Side-chain recognition between a nanobody and a Spy/CpxP chaperone

The target is a Spy/CpxP family protein refolding chaperone from an unclassified Thiomonas.

Target sequence: MGMMGERGMAAGMMGRGDPTARMENRLGAMKAQLQITPQQEPAWDAFKAQAKKQADAMQSMRTTLFEAKGNAPERMEQRTQLMQARVAGMETMTAAMKTLYAELSPGQQAILNQQFGAMRGTRRGAPAGAQ

Starting nanobody, numbered sequentially rather than by an antibody scheme: QVQLQESGGGLVQAGGSLRLSCAASGSIFNIYLLGWYRQAPGKLRELVAAILDGDVLRYADSVKGRFTISRDNAKNTVYLQMNSLKAEDTAVYYCNAFEISRGKLYKYWGQGTQVTVSS

A model of the two together, with the target as the first chain:
């Protein structure tokens, strides 16, 4: 069963609107909850840009795998190569989170820690960096 | 269309060094990942080192501290400096680029260059 198709992609897209717009809305809500200050905005903007880039990359990789050609071993190898690239991107996302976190006050950090994972729980999903 | 050509592979003794080069022809806009994969006989091709957007560098754990990726934008060239080479570094090394454009990821691979580390 290593050749699962894209079940759920159509369902995930049909009632949900633009994934990019949903990501921007969630990031905006997060910024507001944390009360990001002007001094913190550069680190916030870098985190936001990386979150959006990784979400776009994940969607683009799924599209590429859906359209992939070749025999089964070739498609499995392609998936493995993309997964390795995905892990590298997640490391970049983690680094951006660490940089932002270091700029937050202890009170902001506490809020973020409590809110981590609360951003999941809808069928529209969480930001790529929040999982 | 982007074409990638590797050079600099060869035979080297353990503990030695090599520098791989990858010349790119064509425009590489919107690059998600630019870097090096390697494949040993009977193994899967694995990511070795990468430059991601914003010049963020990533390395496989097995090569950290020994390998350095860099690029020269004026020459449109990516380098992999490999120091303290070990027998397990023996593989074909592939230059690679992933480009994201209009919601799709495009993959570019060089032909590969052989690196053989003798004991």
């Amino acid at each position: 069963m290593g050749m699962m198709g894209e079940r759920g992609m159509a369902a995930g897209m049909m009632g949900r609107g633009d994934p990019t717009a949903r990501m921007e809305n969630r990031l905006g809500a997060m910024k507001a909850q944390l009360q990001i200050t002007p001094q913190q905005e550069p680190a916030w903007d870098a985190f936001k840009a990386q979150a959006k880039k990784q979400a776009d990359a994940m969607q683009s990789m799924r599209t590429t795998l859906f359209e992939a050609k070749g025999n089964a071993p070739e498609r499995m190898e392609q998936r493995t190569q993309l997964m390795q690239a995905r892990v590298a991107g997640m490391e970049t996302m983690t680094a951006a989170m660490k940089t932002l976190y270091a700029e937050l006050s202890p009170g902001q950090q506490a809020i973020l820690n409590q809110q981590f994972g609360a951003m999941r729980g809808t069928r529209r999903g969480a930001p790529a960096g929040a999982q | 269309q982007v074409q990638l050509q590797e050079s600099g592979g060869g035979l080297v003794q353990a503990g030695g060094s090599l520098r791989l080069s990858c010349a790119a022809s064509g425009s590489i806009f919107n690059i998600y990942l630019l870097g090096w994969y390697r494949q040993a006989p009977g193994k899967l091709r694995e990511l070795v080192a990468a430059i991601l957007d914003g010049d963020v560098l990533r390395y496989a754990d097995s090569v950290k501290g020994r390998f350095t990726i860099s690029r020269d934008n004026a020459k449109n060239t990516v380098y992999l400096q490999m120091n303290s080479l070990k027998a397990e570094d023996t593989a074909v090394y592939y230059c690679n680029a992933f480009e994201i454009s209009r919601g799709k990821l495009y993959k570019y691979w060089g032909q590969g260059t052989q690196v053989t580390v003798s004991s």

All structures and binding effects described here, however plausible, are computed predictions and not measurements.

The first design combines V56K in CDR2 with I100L in CDR3, and is predicted to bind less tightly than the starting nanobody. Binder V56 originally rests against target T92, and binder I100 against target A57 and S60. The variant cannot be placed reliably, so neither the new charge nor the shifted branch can be singled out.

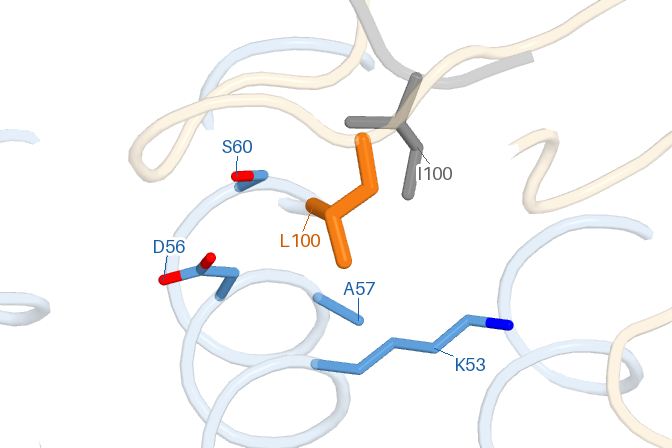
I100L beside target K53, D56, A57 and S60, with the old side chain gray, the new one orange and target residues blue. Here and below, any dashes link polar atoms that lie close in one sampled model; the text counts only contacts that most of the models share.

The I100T mutant should bind less avidly than the parent sequence, still the starting nanobody. Its position on the target is uncertain. Threonine is shorter and more polar than isoleucine, which suggests that the patch at target A57 prefers a larger nonpolar partner.

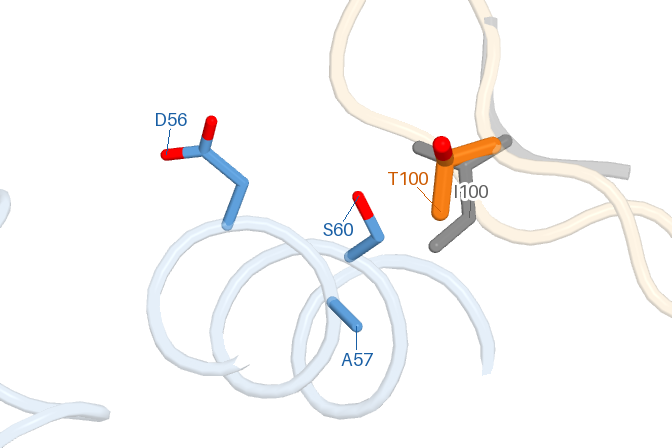
I100T beside target D56, A57 and S60.

Modelled with the target, the design carrying L33Y in CDR1 and D53Q in CDR2 appears to be a weaker binder. In the parent sequence, L33 touches target A85 and D53 forms a salt bridge with target K53. No dependable pose emerges, and either the bulky ring or the lost charge could be responsible.

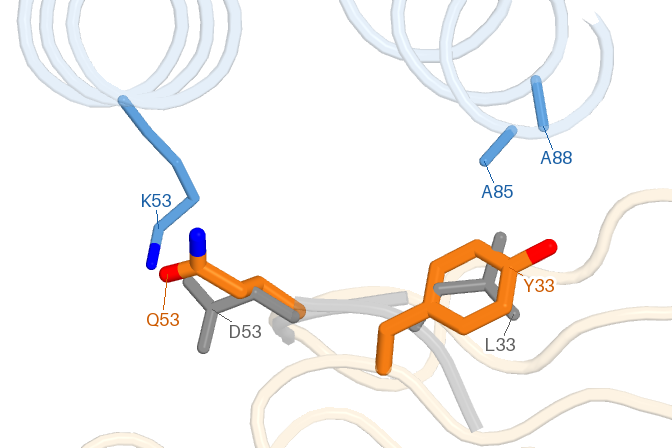
L33Y and D53Q laid onto the parent pose, near target K53, A85 and A88.

The K107S variant, edited in CDR3, shows better predicted binding. The lysine only grazes target Q78, and the serine has no lasting contact. Elsewhere, binder N30 and the backbone of R45 gain hydrogen bonds to target K53 and Q84, respectively, while binder D53 loses its salt bridge and L105 leaves target L82. The benefit seems indirect, and this design becomes the parent sequence.

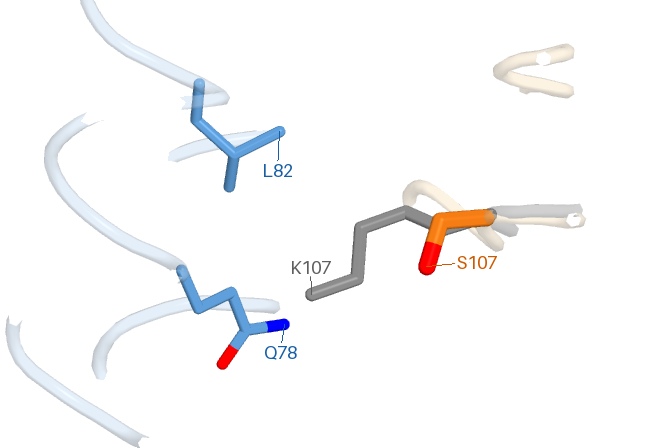
K107S near target Q78 and L82.

In the model, Y32I in CDR1 with L52S in CDR2 greatly weakens the interface. Binder Y32 hydrogen-bonds to target Q54 and lies against A57, M61 and A85, while binder L52 covers target A88. Isoleucine cannot make that bond and serine offers little nonpolar surface, which together may explain why no convincing complex forms.

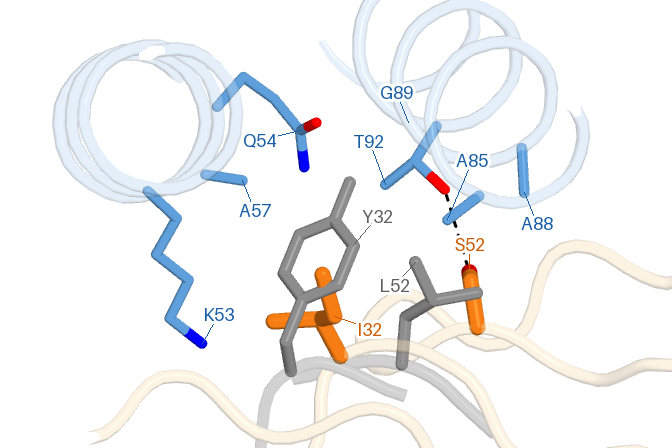
Y32I and L52S among target K53, Q54, A57, A85, A88, G89 and T92.

A design with R58E in CDR2 and I100S is predicted to bind far less tightly than the parent sequence. Binder R58 lies along target A88 and E91, hydrogen-bonding to the latter's backbone. Glutamate would put like charges together, and serine removes most of the side chain that meets target A57. Both are plausible liabilities, though the pose is unresolved.

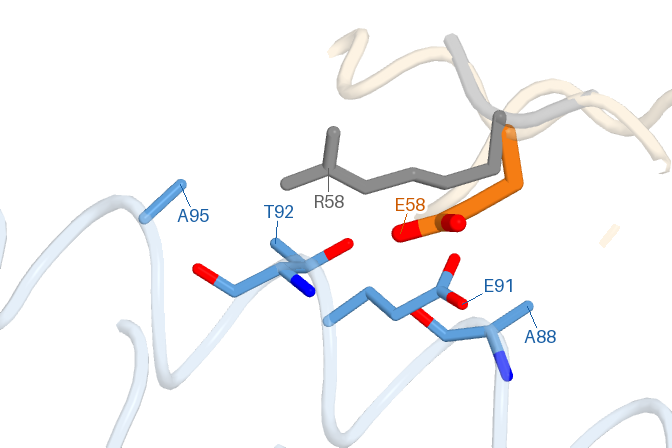
R58E laid onto the parent pose, near target A88, E91, T92 and A95.

The F98L mutant, edited in CDR3, should bind less avidly than the parent sequence. The phenylalanine ring sits against target L82 and A85, whereas leucine only brushes A85, probably leaving this nonpolar patch underfilled. Binder N30, Y37 and L47 lose hydrogen bonds, although D53 regains its salt bridge and L105 returns to target L82.

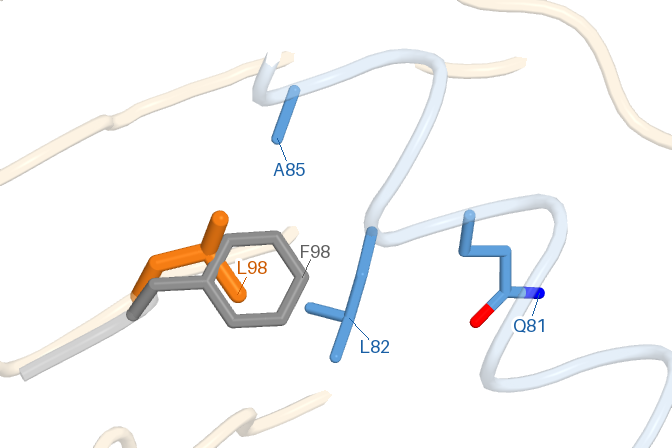
F98L beside target Q81, L82 and A85.

With D53W and the CDR3 edit K104Y, the modelled nanobody appears to be a much weaker binder. Binder D53 touches target K53, and binder K104 forms a salt bridge with target E67. Aromatic rings replace both complementary charges, a likely reason that the variant finds no well-defined position.

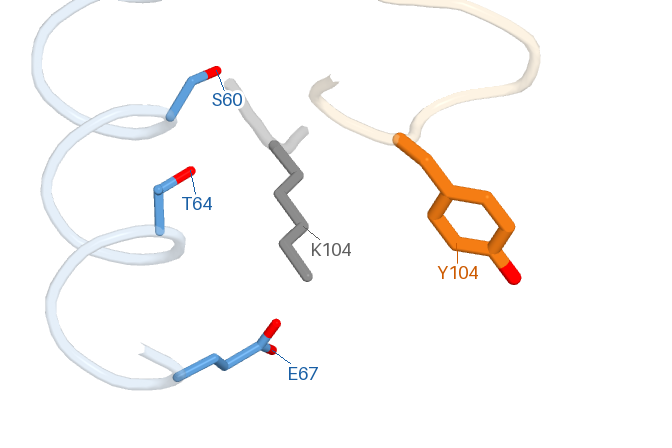
K104Y laid onto the parent pose, near target S60, T64 and E67.

The design pairing L33P with the CDR3 edit G103A shows much poorer predicted binding. Binder L33 meets target A85, while G103 skims target Q59, S60 and T63. Proline and alanine each restrict the backbone and might distort their loops, but no trustworthy structure is available to confirm this.

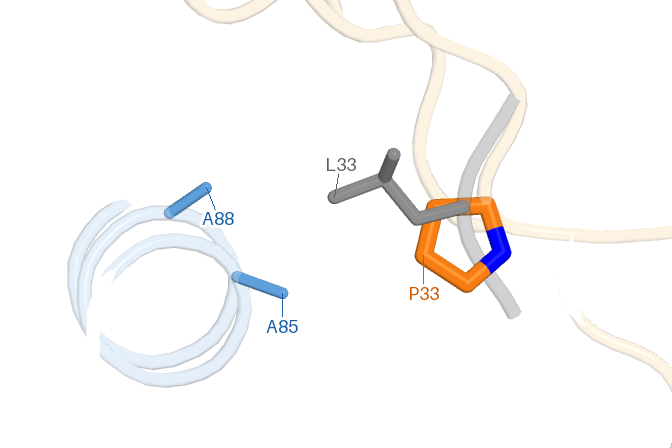
L33P laid onto the parent pose, near target A85 and A88.

Combining I100T with G103A greatly weakens the computed interface, again leaving the pose uncertain. Threonine offers target A57 less nonpolar surface, and alanine adds a methyl group near target S60. I100T alone carries a smaller penalty in the starting nanobody, hinting that glycine matters, though the backgrounds differ.

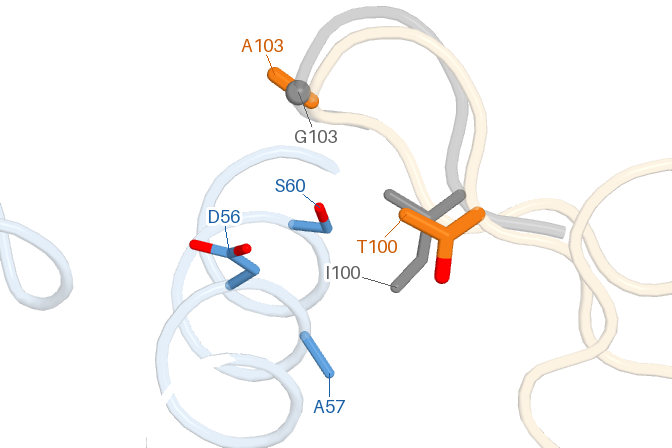
I100T and G103A near target D56, A57 and S60.

The L33I and L52H variant is expected to bind far less tightly than the parent sequence. The original leucines cover target A85 and A88, whose methyl groups suit nonpolar partners. A branch nearer the backbone or a polar ring may spoil that fit, but the variant's placement is too doubtful to tell.

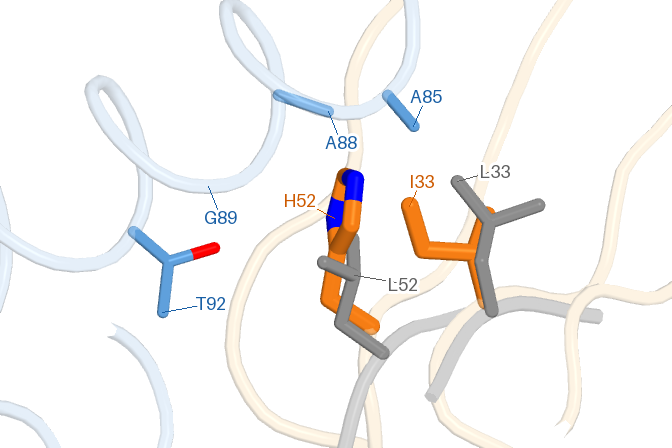
L33I and L52H near target A85, A88, G89 and T92.

A mutant carrying both F98L and L105F in CDR3 should bind more avidly than the parent sequence. Binder F105 keeps the leucine's contacts with target S60 and M61 and its backbone hydrogen bond to T64, and also reaches A57 and L82. Binder L98 now rests against target L82. Binder N96 and S107 gain hydrogen bonds to target Q81 and the D53 salt bridge returns, while N30 and Y37 lose hydrogen bonds and Y32 leaves target M61.

Since F98L alone is unfavorable, the new ring at binder position 105 probably drives the gain by spanning nonpolar residues from two target helices. Both edits enter the parent sequence.

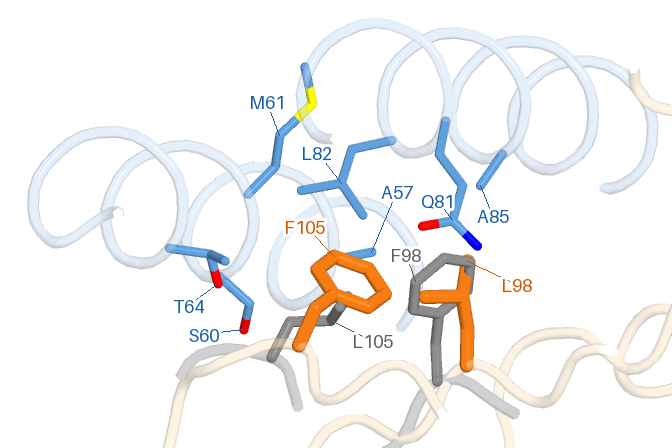
F98L and L105F among target A57, S60, M61, T64, Q81, L82 and A85.

The L52N and L98I design, as modelled, appears to be a much weaker binder. Binder N52 trades nonpolar contact with target A88 and T92 for a hydrogen bond to T92. Binder I98 leaves target L82 and only grazes Q81 and A85, and F105 loses target A57. The new bond seemingly cannot repay the lost packing.

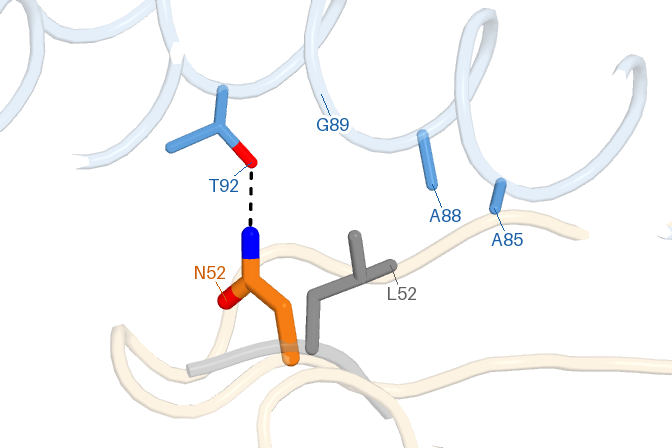
L52N near target A85, A88, G89 and T92.

The S107N variant shows essentially unchanged predicted binding. Asparagine hydrogen-bonds to target Q81 as serine does, so either small polar residue seems adequate. Binder Y37 and L47 gain hydrogen bonds while D53 loses its salt bridge. The parent sequence keeps serine.

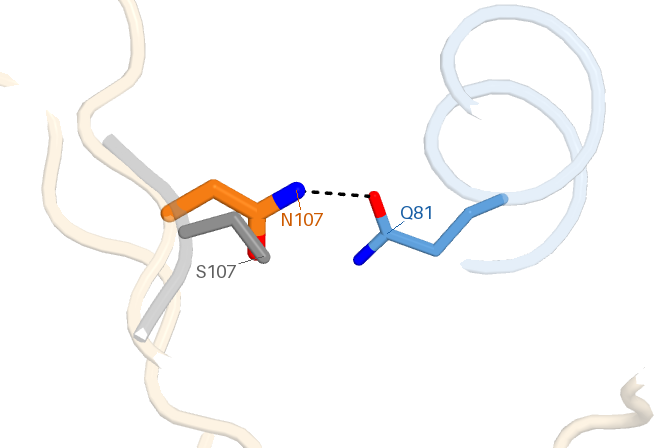
S107N beside target Q81.

In the model, L57T in CDR2 with I100M strengthens the interface. Binder L57 has no persistent contact, and T57 just reaches target E91. Where the isoleucine meets only target A57, the longer, flexible M100 lies across D56, A57 and S60. Binder R58 adds target V87, while Y37 and W109 withdraw from target Q81 and Y32 from A85. Methionine's reach is an attractive explanation, but neither edit is tested alone. Both are carried forward.

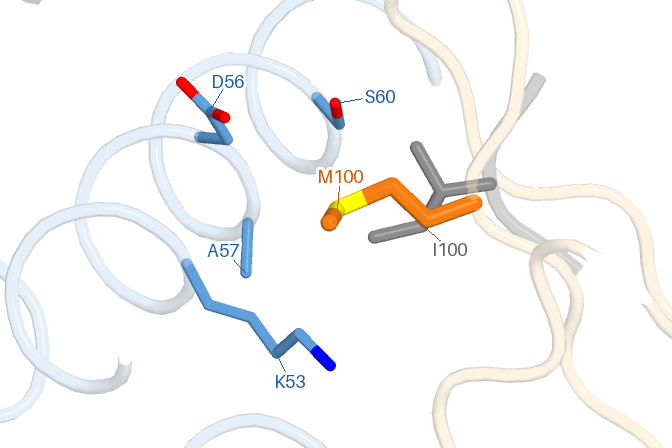
I100M beside target K53, D56, A57 and S60.

The Y32E and L52G variant is predicted to bind far less tightly than the parent sequence. Binder E32 forms a salt bridge with target K53 but gives up the tyrosine's hydrogen bond to Q54 and its broad contact with K53, Q54 and A57. Binder G52 hardly reaches target A88, and V56 and R58 lose contacts nearby. Added charge pairing apparently fails to replace close packing.

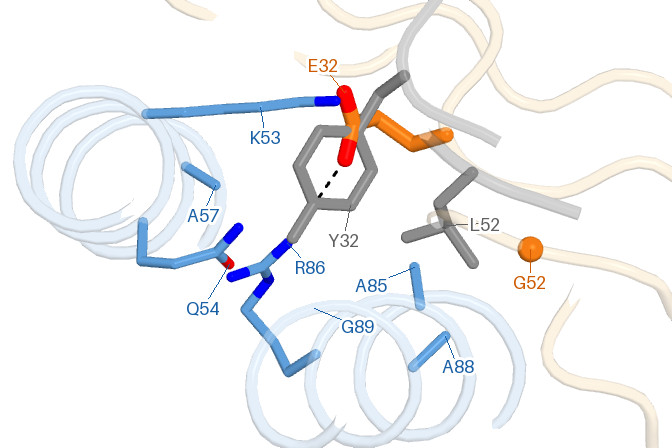
Y32E and L52G among target K53, Q54, A57, A85, A88 and G89.

The F29S mutant, edited in CDR1, should bind about as well as the parent sequence. Neither side chain engages the target steadily. Hydrogen bonds to target Q81 and Q84 rearrange with little net effect, and the edit is not kept.

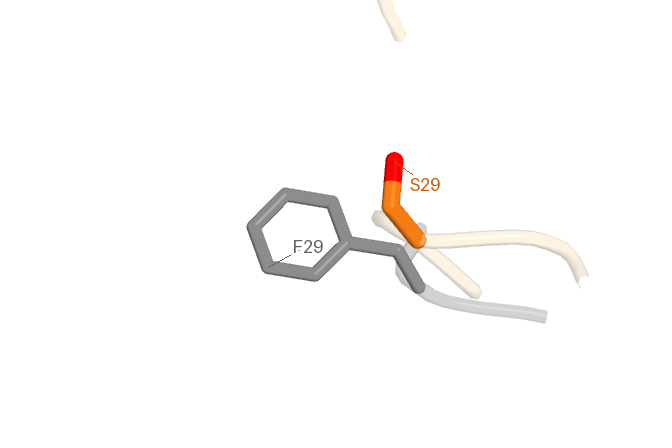
F29S, with no target residue close enough to be drawn.

Modelled with the target, the L98Q variant appears to be a much weaker binder. Binder L98 rests against target L82, and with glutamine the complex has no reliable arrangement. A polar amide is probably a poor partner for this hydrophobic spot.

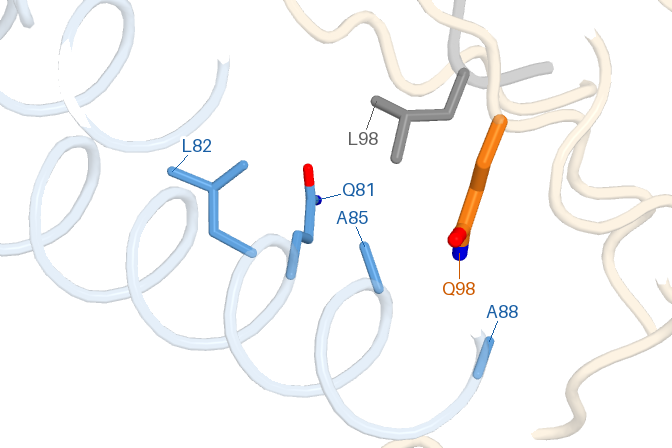
L98Q near target Q81, L82, A85 and A88.

The best design overall carries L57T, F98L, I100M, L105F and K107S. It is predicted to bind far better than the starting nanobody, with moderate confidence in the modelled interface.

Final sequence: QVQLQESGGGLVQAGGSLRLSCAASGSIFNIYLLGWYRQAPGKLRELVAAILDGDVTRYADSVKGRFTISRDNAKNTVYLQMNSLKAEDTAVYYCNALEMSRGKFYSYWGQGTQVTVSS

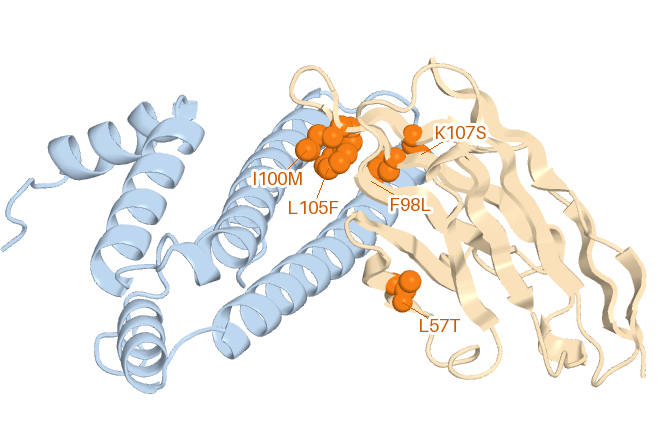
The final complex, with the target pale blue, the binder pale orange and the side chains that differ from the start as orange spheres.

The predictions favor a binder that covers this helical surface with well-fitting nonpolar side chains. At the center, binder F105 spans target A57, S60, M61 and L82, with L98 also against L82 and M100 over D56, A57 and S60. Leucine is favored at binder position 98 only in the company of F105. Binder L33, L52 and V56 cover target A85, A88 and T92, and Y32 offers target Q54 both a ring and a hydrogen bond.

Around this core, the predicted interface pairs binder D53, R58 and K104 with the opposite charges of target K53, E91 and E67. A small polar residue suits binder position 107, near target Q81. The predictions argue against polar replacements at binder positions 98 and 100 and, less firmly because the evidence comes from paired edits, against replacing Y32, L33, L52 or G103, removing complementary charges, or trading broad packing for an isolated polar bond.